# Side-chain replacements in a nanobody against an Actinomycetota carrier domain

The target was a carrier domain-containing protein from Actinomycetota.

Target sequence: MSNVLTDHTIKTLLVAVGADPAIETTDFDASFEDLDLDSLARAEFAARVREATGVDVEDRLDPTVTPSAVRRMVLDQLSTVDG

Starting nanobody, numbered sequentially along the chain: QVQLAESGGGLVQPGGSLRLSCSASGGSARIWEMGWYRQAPGKQRELVASIIDLSNPITNYADSVKGRFTISRDNVEKRVYLEMNNLKPEDTAVYYCNALTVRGEYWGQGTQVTVSS

This is the structural model for those sequences.
């Protein structure tokens, strides 16, 4: 997998939308709901991902999705576009 | 392929200041994050500062440099700066510029910063 949305970047974006600054990379397998990130926080997270990568994932971010899954969604979308 | 060109390293006394610069060229992929990492002898490379390319950029800093270092960018020129103030001997390291694109991660060759009396 390419290094799109590194662990560092994912943490930075999560904290920017309201996650605990002490969050660790092992928490990236927890759902947005488990991280106490509500629908507004998820929408803002998706918007920041779209600005950074060009990939819009907002419609796929239900409460059970994880930050690790978002990275995979972005990578999959970019691989399809680039062929 | 993105190429990164670093400048601004050197020898400085404790309490002094340096400004590192890194410019990116080549490649067509958007650079969505740039940053600086450092590696001291015998230590693992660590993040110093990063800046994410958003309309309202988000910056991040290692705790050890907060308040002393400032990262900034010039998106028109695809350049990032690290202003380092109140330098301490503990800041001595090779500093590497890093750029993240959707096609890969790129590193500069590094520039030595030495803080010594």
């Amino acid at each position: 997998m390419s290094n799109v949305l590194t662990d560092h970047t994912i943490k930075t974006l999560l904290v920017a939308v309201g996650a605990d600054p002490a969050i660790e990379t092992t928490d990236f397998d927890a759902s947005f709901e488990d991280l106490d990130l509500d629908s507004l926080a998820r929408a803002e997270f998706a918007a920041r991902v779209r600005e950074a990568t060009g990939v819009d994932v907002e419609d796929r971010l239900d409460p059970t999705v994880t930050p690790s899954a978002v990275r995979r969604m972005v990578l999959d979308q970019l691989s399809t576009v680039d062929g | 392929q993105v190429q990164l060109a670093e400048s601004g390293g050197g020898l400085v006394q404790p309490g002094g200041s340096l400004r590192l610069s890194c410019s990116a060229s080549g490649g067509s992929a958007r650079i969505w994050e740039m940053g600086w990492y450092r590696q001291a002898p015998g230590k693992q490379r660590e993040l110093v500062a990063s800046i994410i390319d958003l309309s309202n950029p988000i910056t991040n800093y290692a705790d050890s440099v907060k308040g002393r270092f400032t990262i900034s960018r010039d998106n028109v020129e695809k350049r990032v700066y690290l202003e380092m103030n109140n330098l301490k001997p503990e800041d001595t390291a090779v500093y590497y510029c890093n750029a993240l694109t959707v096609r890969g991660e790129y590193w500069g060759q590094g520039t030595q910063v030495t803080v010594s009396s």

All structures and binding outcomes described here were computed, not measured.

## CDR2, CDR3 and the target's helices

The first candidate, S50G+L100F, altered the starting nanobody, which served as the initial template. Its S50 had hydrogen-bonded to target H8, and its L100 had rested against target T6. The pair was predicted to be damaging, and no reliable binding arrangement emerged. Removing the serine side chain or crowding the target with a phenyl ring could each have been responsible.

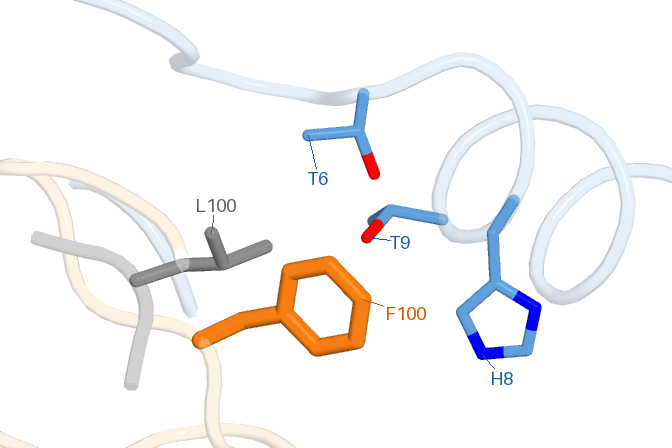
L100F beside target T6, H8 and T9, with the old side chain gray, the new one orange and target residues blue. The close-ups each come from a single predicted structure, whose polar contacts are dashed; the text follows the consensus of the predictions, so the two can differ.

L54A shortened a CDR2 leucine that lay against R48, E51 and A52 on a target helix. This replacement was predicted to be damaging. The model could not place the nanobody with confidence, plausibly because a methyl group covered too little of the nonpolar surface offered by the alanine and the stems of the charged residues.

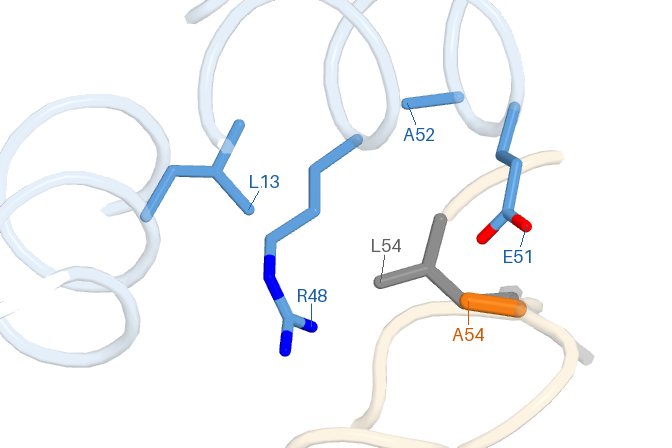
L54A with target L13, R48, E51 and A52.

In D53S+R103H, the nanobody gave up an aspartate that only grazed target E51 and A52, and an arginine that formed a salt bridge with target D82. The prediction was that the combination would be damaging. Its docking was uncertain, and neither replacement could be singled out as the cause.

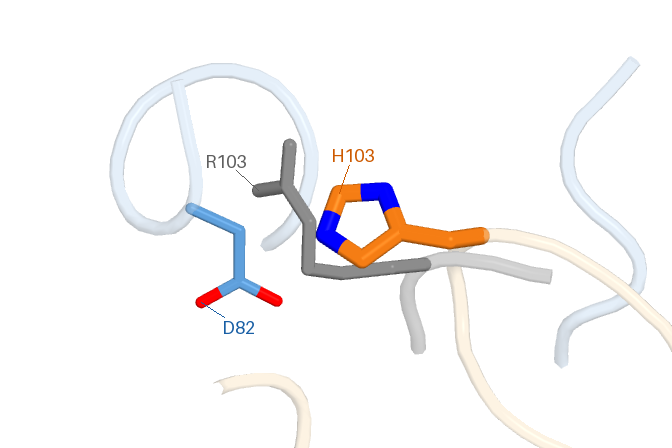
R103H near target D82.

L54H put a polar ring in place of the leucine that covered target R48, E51 and A52. It was predicted to be damaging and yielded no dependable complex. Histidine offered bulk, but its flat shape and hydrogen-bonding nitrogens probably suited this patch less well than a branched hydrocarbon.

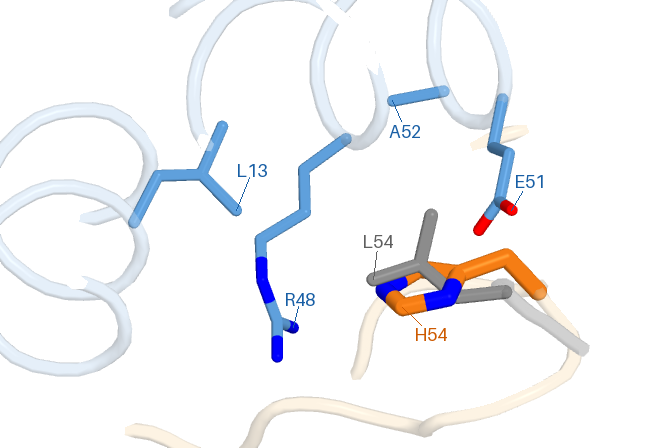
L54H among target L13, R48, E51 and A52.

## The CDR1 contact surface

W32Y+N56A changed a CDR1 tryptophan nestled against target V4, L5, T9 and A52, along with a CDR2 asparagine that had no lasting contact. Predicted to be advantageous, this candidate became the template. Nanobody Y32 kept the packing against target V4 and A52 and added a hydrogen bond to the V4 backbone, while nanobody A56 made no steady contact. An aromatic ring able to bond to an exposed loop backbone offered a likely explanation, although N56A could have contributed indirectly.

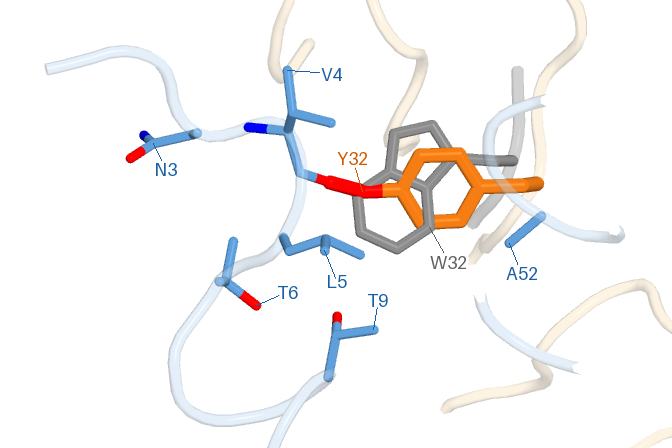
W32Y with target N3, V4, L5, T6, T9 and A52.

R30K+Y32F replaced that tyrosine, with its bond to target V4, and a CDR1 arginine that hydrogen-bonded to the backbone of target E51 and A52. These chemically conservative changes were predicted to be severely damaging. No trustworthy pose remained. Phenylalanine lacked the hydroxyl and lysine lacked the broad guanidinium group, so either may have weakened the nanobody's hold on the target backbone.

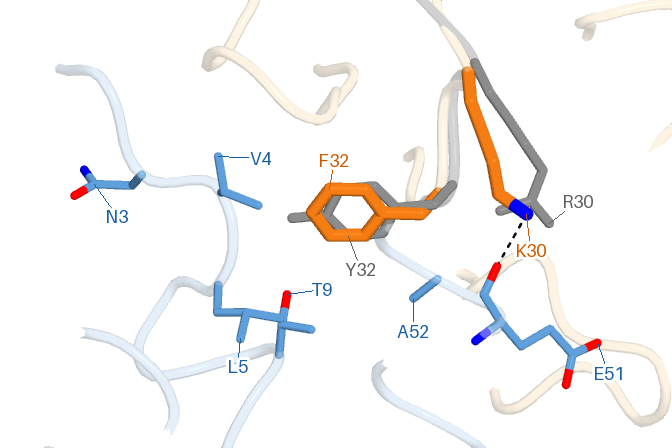
Y32F and R30K with target N3, V4, L5, T9, E51 and A52.

## CDR3 and its partners in CDR2

R103T removed the nanobody arginine paired with target D82. The replacement was predicted to be tolerated, leaving the design about level with the template, and was not carried forward. The threonine made no persistent contact with the target. The salt bridge therefore seemed to contribute little, as often happens when water competes for both charges.

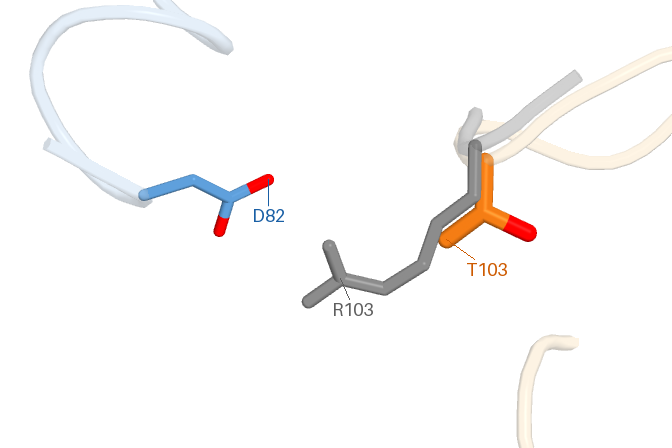
R103T near target D82.

L54M+R103N changed the same salt-bridging arginine together with the leucine seated on target R48, E51 and A52. This candidate was predicted to be damaging, and its position on the target was unresolved. Because the salt bridge had appeared dispensable, the flexible, unbranched methionine was the likelier cause, though it was not tested alone.

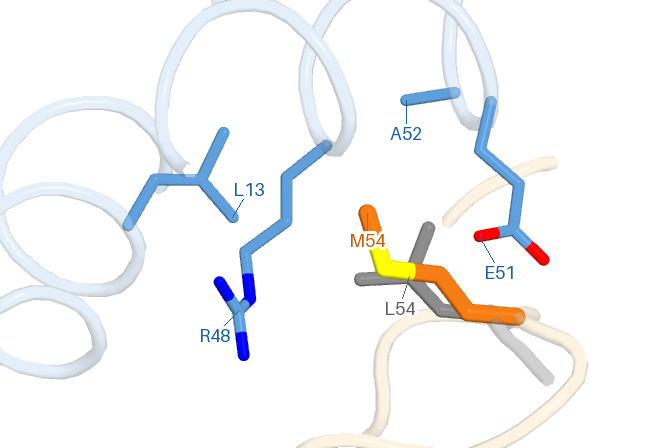
L54M with target L13, R48, E51 and A52.

D53L+L100N exchanged a CDR2 aspartate, by then without steady target contact, and the CDR3 leucine lying against target T6. Together they were predicted to be advantageous, and both entered the template. Nanobody L53 had no stable partner, nanobody N100 only brushed target T6 and T9, and nanobody R30 lost its bond to the target A52 backbone. These contacts did not explain the gain. Removing a negative charge near an acidic target might have helped, but neither replacement was isolated.

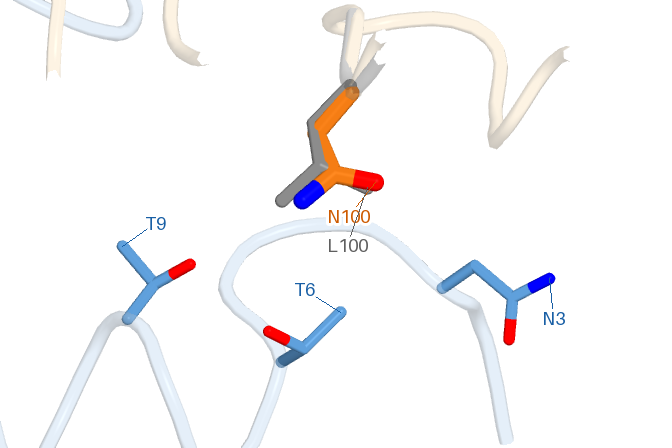
L100N with target N3, T6 and T9.

## CDR1 and the target's N-terminal loop

In this template, nanobody Y32 hydrogen-bonded to the backbone of target L5 and pressed against target L5, T9 and A52. Y32L, made alone, was predicted to be highly damaging. The nanobody no longer settled into a credible pose. Leucine had neither a flat ring nor a hydrogen-bond donor, suggesting that hydrophobicity was not enough here.

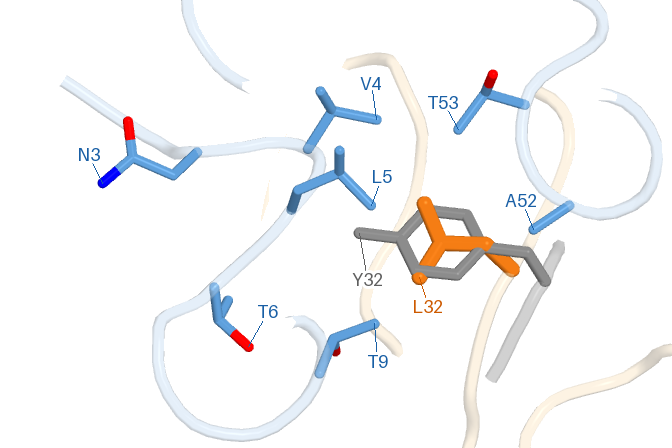
Y32L with target N3, V4, L5, T6, T9, A52 and T53.

R30H+Y32M replaced the tyrosine bonded to target L5 and the arginine that bonded to the target E51 backbone and leaned on target T53. Here the change was predicted to be very damaging, with no convincing complex. Methionine probably shared leucine's shortcomings, while histidine may have lacked arginine's reach. Their separate effects were unknown.

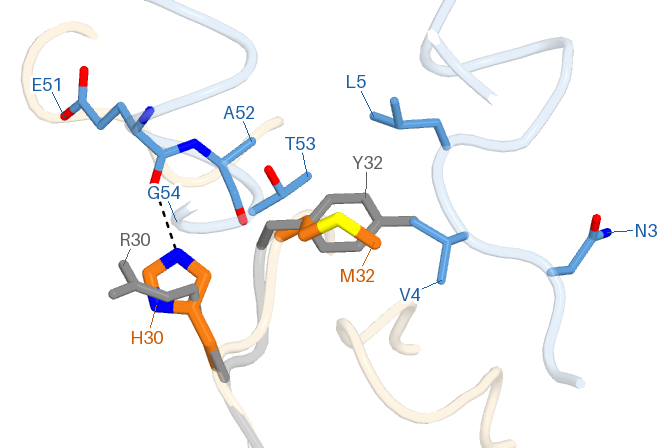
Y32M and R30H with target N3, V4, L5, E51, A52, T53 and G54.

## The rim of the interface

T101M lengthened a CDR3 threonine that made only glancing contact with target V4. It was predicted to be strongly damaging. The methionine skimmed target N3, while nanobody Y32 gained packing with target V4 and nanobody R103 with target D82. The contacts did not account for so large a setback, which might instead have reflected a change in the loop's preferred shape.

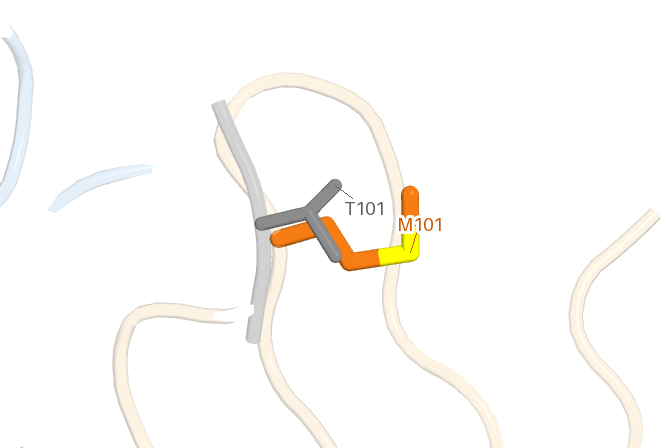
T101M, with no target residue close enough to be drawn.

T101I replaced the same threonine, on the fringe of target V4, with another beta-branched residue. It too was predicted to be damaging, though less so than methionine. The isoleucine scarcely reached target N3, and nanobody R103 gained packing with target D82, but nanobody V102 lost its contact with target T53. Both variants suggested that a small polar residue supported CDR3 better than a larger nonpolar one.

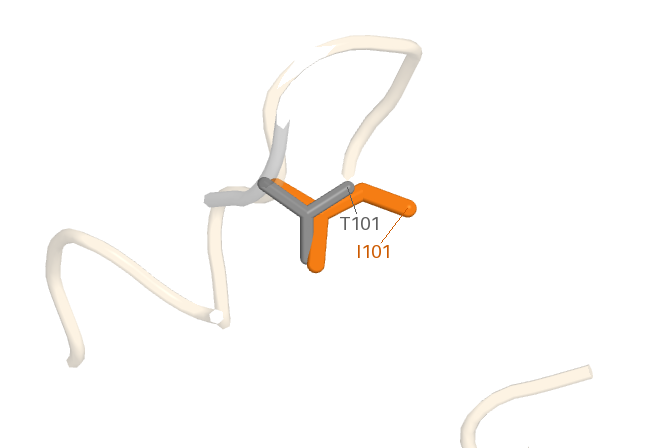
T101I, with no target residue near enough to appear.

S55M+N100P altered a CDR2 serine that hydrogen-bonded to target E51 through both backbone and side chain, and the CDR3 asparagine that lightly touched target T6 and T9. The combination was predicted to be severely damaging, and no reliable pose was found. Methionine could not supply a hydroxyl to the glutamate, and proline may have distorted the base of CDR3. Either could have caused the decline.

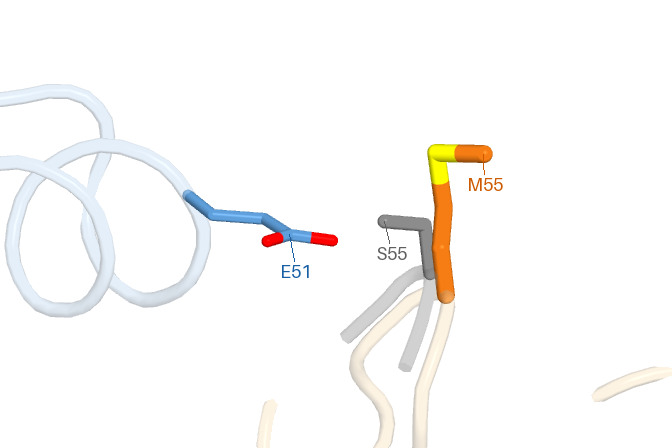
S55M beside target E51.

Y32S+G104N shrank the tyrosine that sat against target L5, T9 and A52, and added a side chain to a CDR3 glycine just within reach of target N3 and V4. This pairing was predicted to be highly damaging. The binding mode became uncertain. Serine retained a hydroxyl but probably could not span the distance to the target backbone or fill the ring's space, and losing glycine's flexibility may have added a cost.

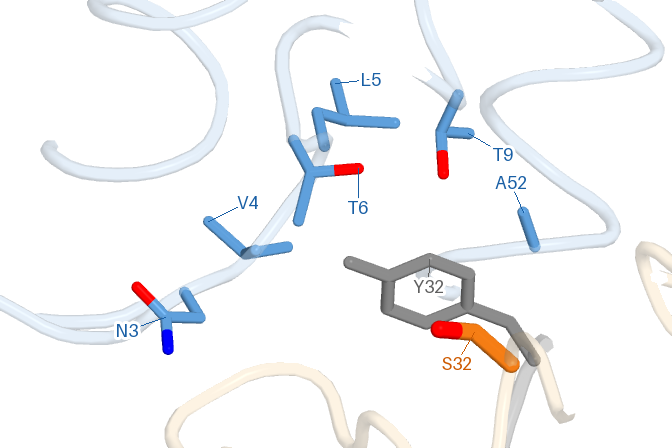
Y32S with target N3, V4, L5, T6, T9 and A52.

## CDR2 against the helical face

L54V trimmed one carbon from the nanobody leucine resting on target R48, E51 and A52. Even this small change was predicted to be damaging. Valine still lay against target E51 and A52 but no longer reached target R48. Taken with the alanine, histidine and methionine variants, this suggested a site that needed leucine's particular length and branching.

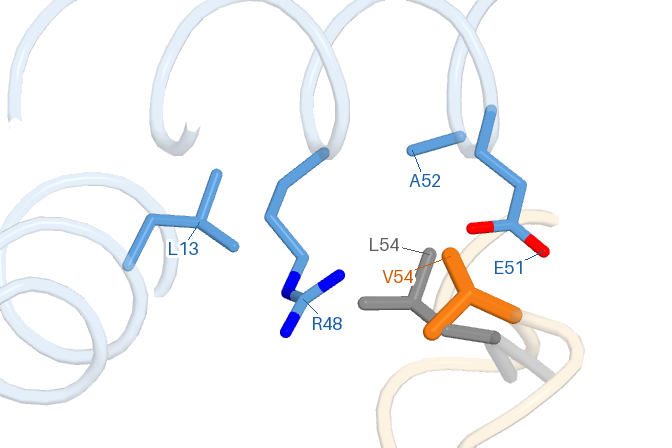
L54V with target L13, R48, E51 and A52.

S50H enlarged the CDR2 serine that both touched and hydrogen-bonded to target H8. The replacement was predicted to be advantageous and was kept. Nanobody H50 lay against target H8 and hydrogen-bonded to target T12. Nanobody Y37 also came to rest on target H8, and nanobody R30 regained its bond to the target A52 backbone, while nanobody E33 lost its bond to target H8 and nanobody N60 its packing there. The ring probably helped by engaging neighboring turns of the helix, combining broader packing with a polar contact.

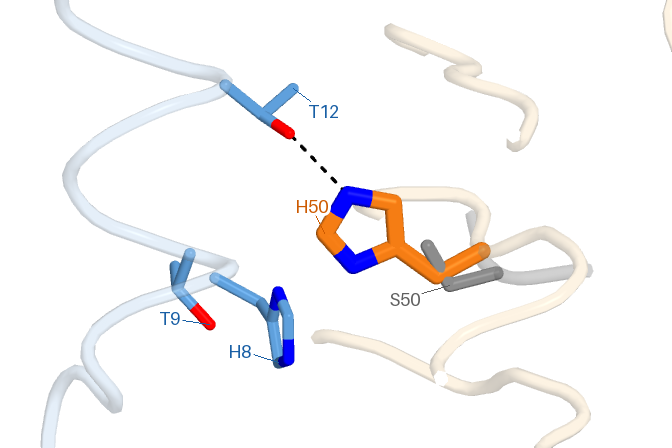
S50H with target H8, T9 and T12.

## The interface as a whole

The best design carried W32Y+S50H+D53L+N56A+L100N. It was predicted to bind far better than the starting nanobody, and its interface was modelled with moderate confidence.

Final sequence: QVQLAESGGGLVQPGGSLRLSCSASGGSARIYEMGWYRQAPGKQRELVAHIILLSAPITNYADSVKGRFTISRDNVEKRVYLEMNNLKPEDTAVYYCNANTVRGEYWGQGTQVTVSS

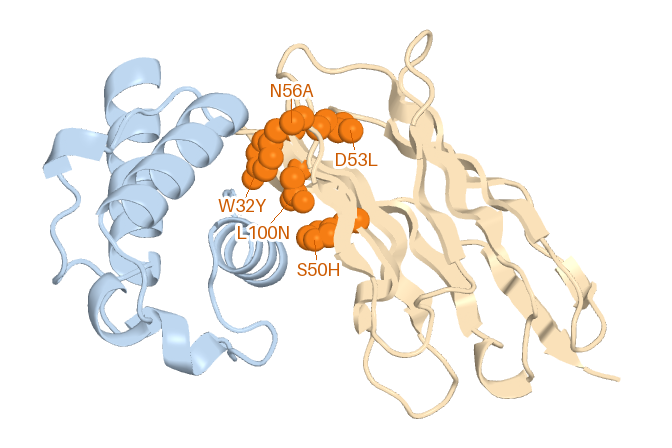
The final complex, with the target pale blue, the nanobody pale orange and side chains that differed from the start as orange spheres.

The predictions favored tyrosine at nanobody position 32, offering a ring to target A52 and a hydrogen bond to the N-terminal loop backbone. They favored leucine at position 54 against target R48, E51 and A52, and histidine at position 50 between target H8 and T12. Nanobody R30 and S55 appeared worth keeping for their hydrogen bonds around target E51, although they were only ever replaced in combinations. Nanobody E33, Y37, L47, I52, I58 and N60 lined the target helix from H8 to A16, and nanobody V102 met target T53 and L78, but none was varied.

Nanobody L53, A56 and N100 belonged to favorable pairs without showing individual benefit, and the salt bridge to target D82 appeared optional. The predictions argued against nonaromatic residues at nanobody position 32, smaller or differently shaped residues at 54, and larger hydrophobic residues at 101. Overall, they favored closely fitted side chains on the target's helices, supported by hydrogen bonds to its exposed backbone.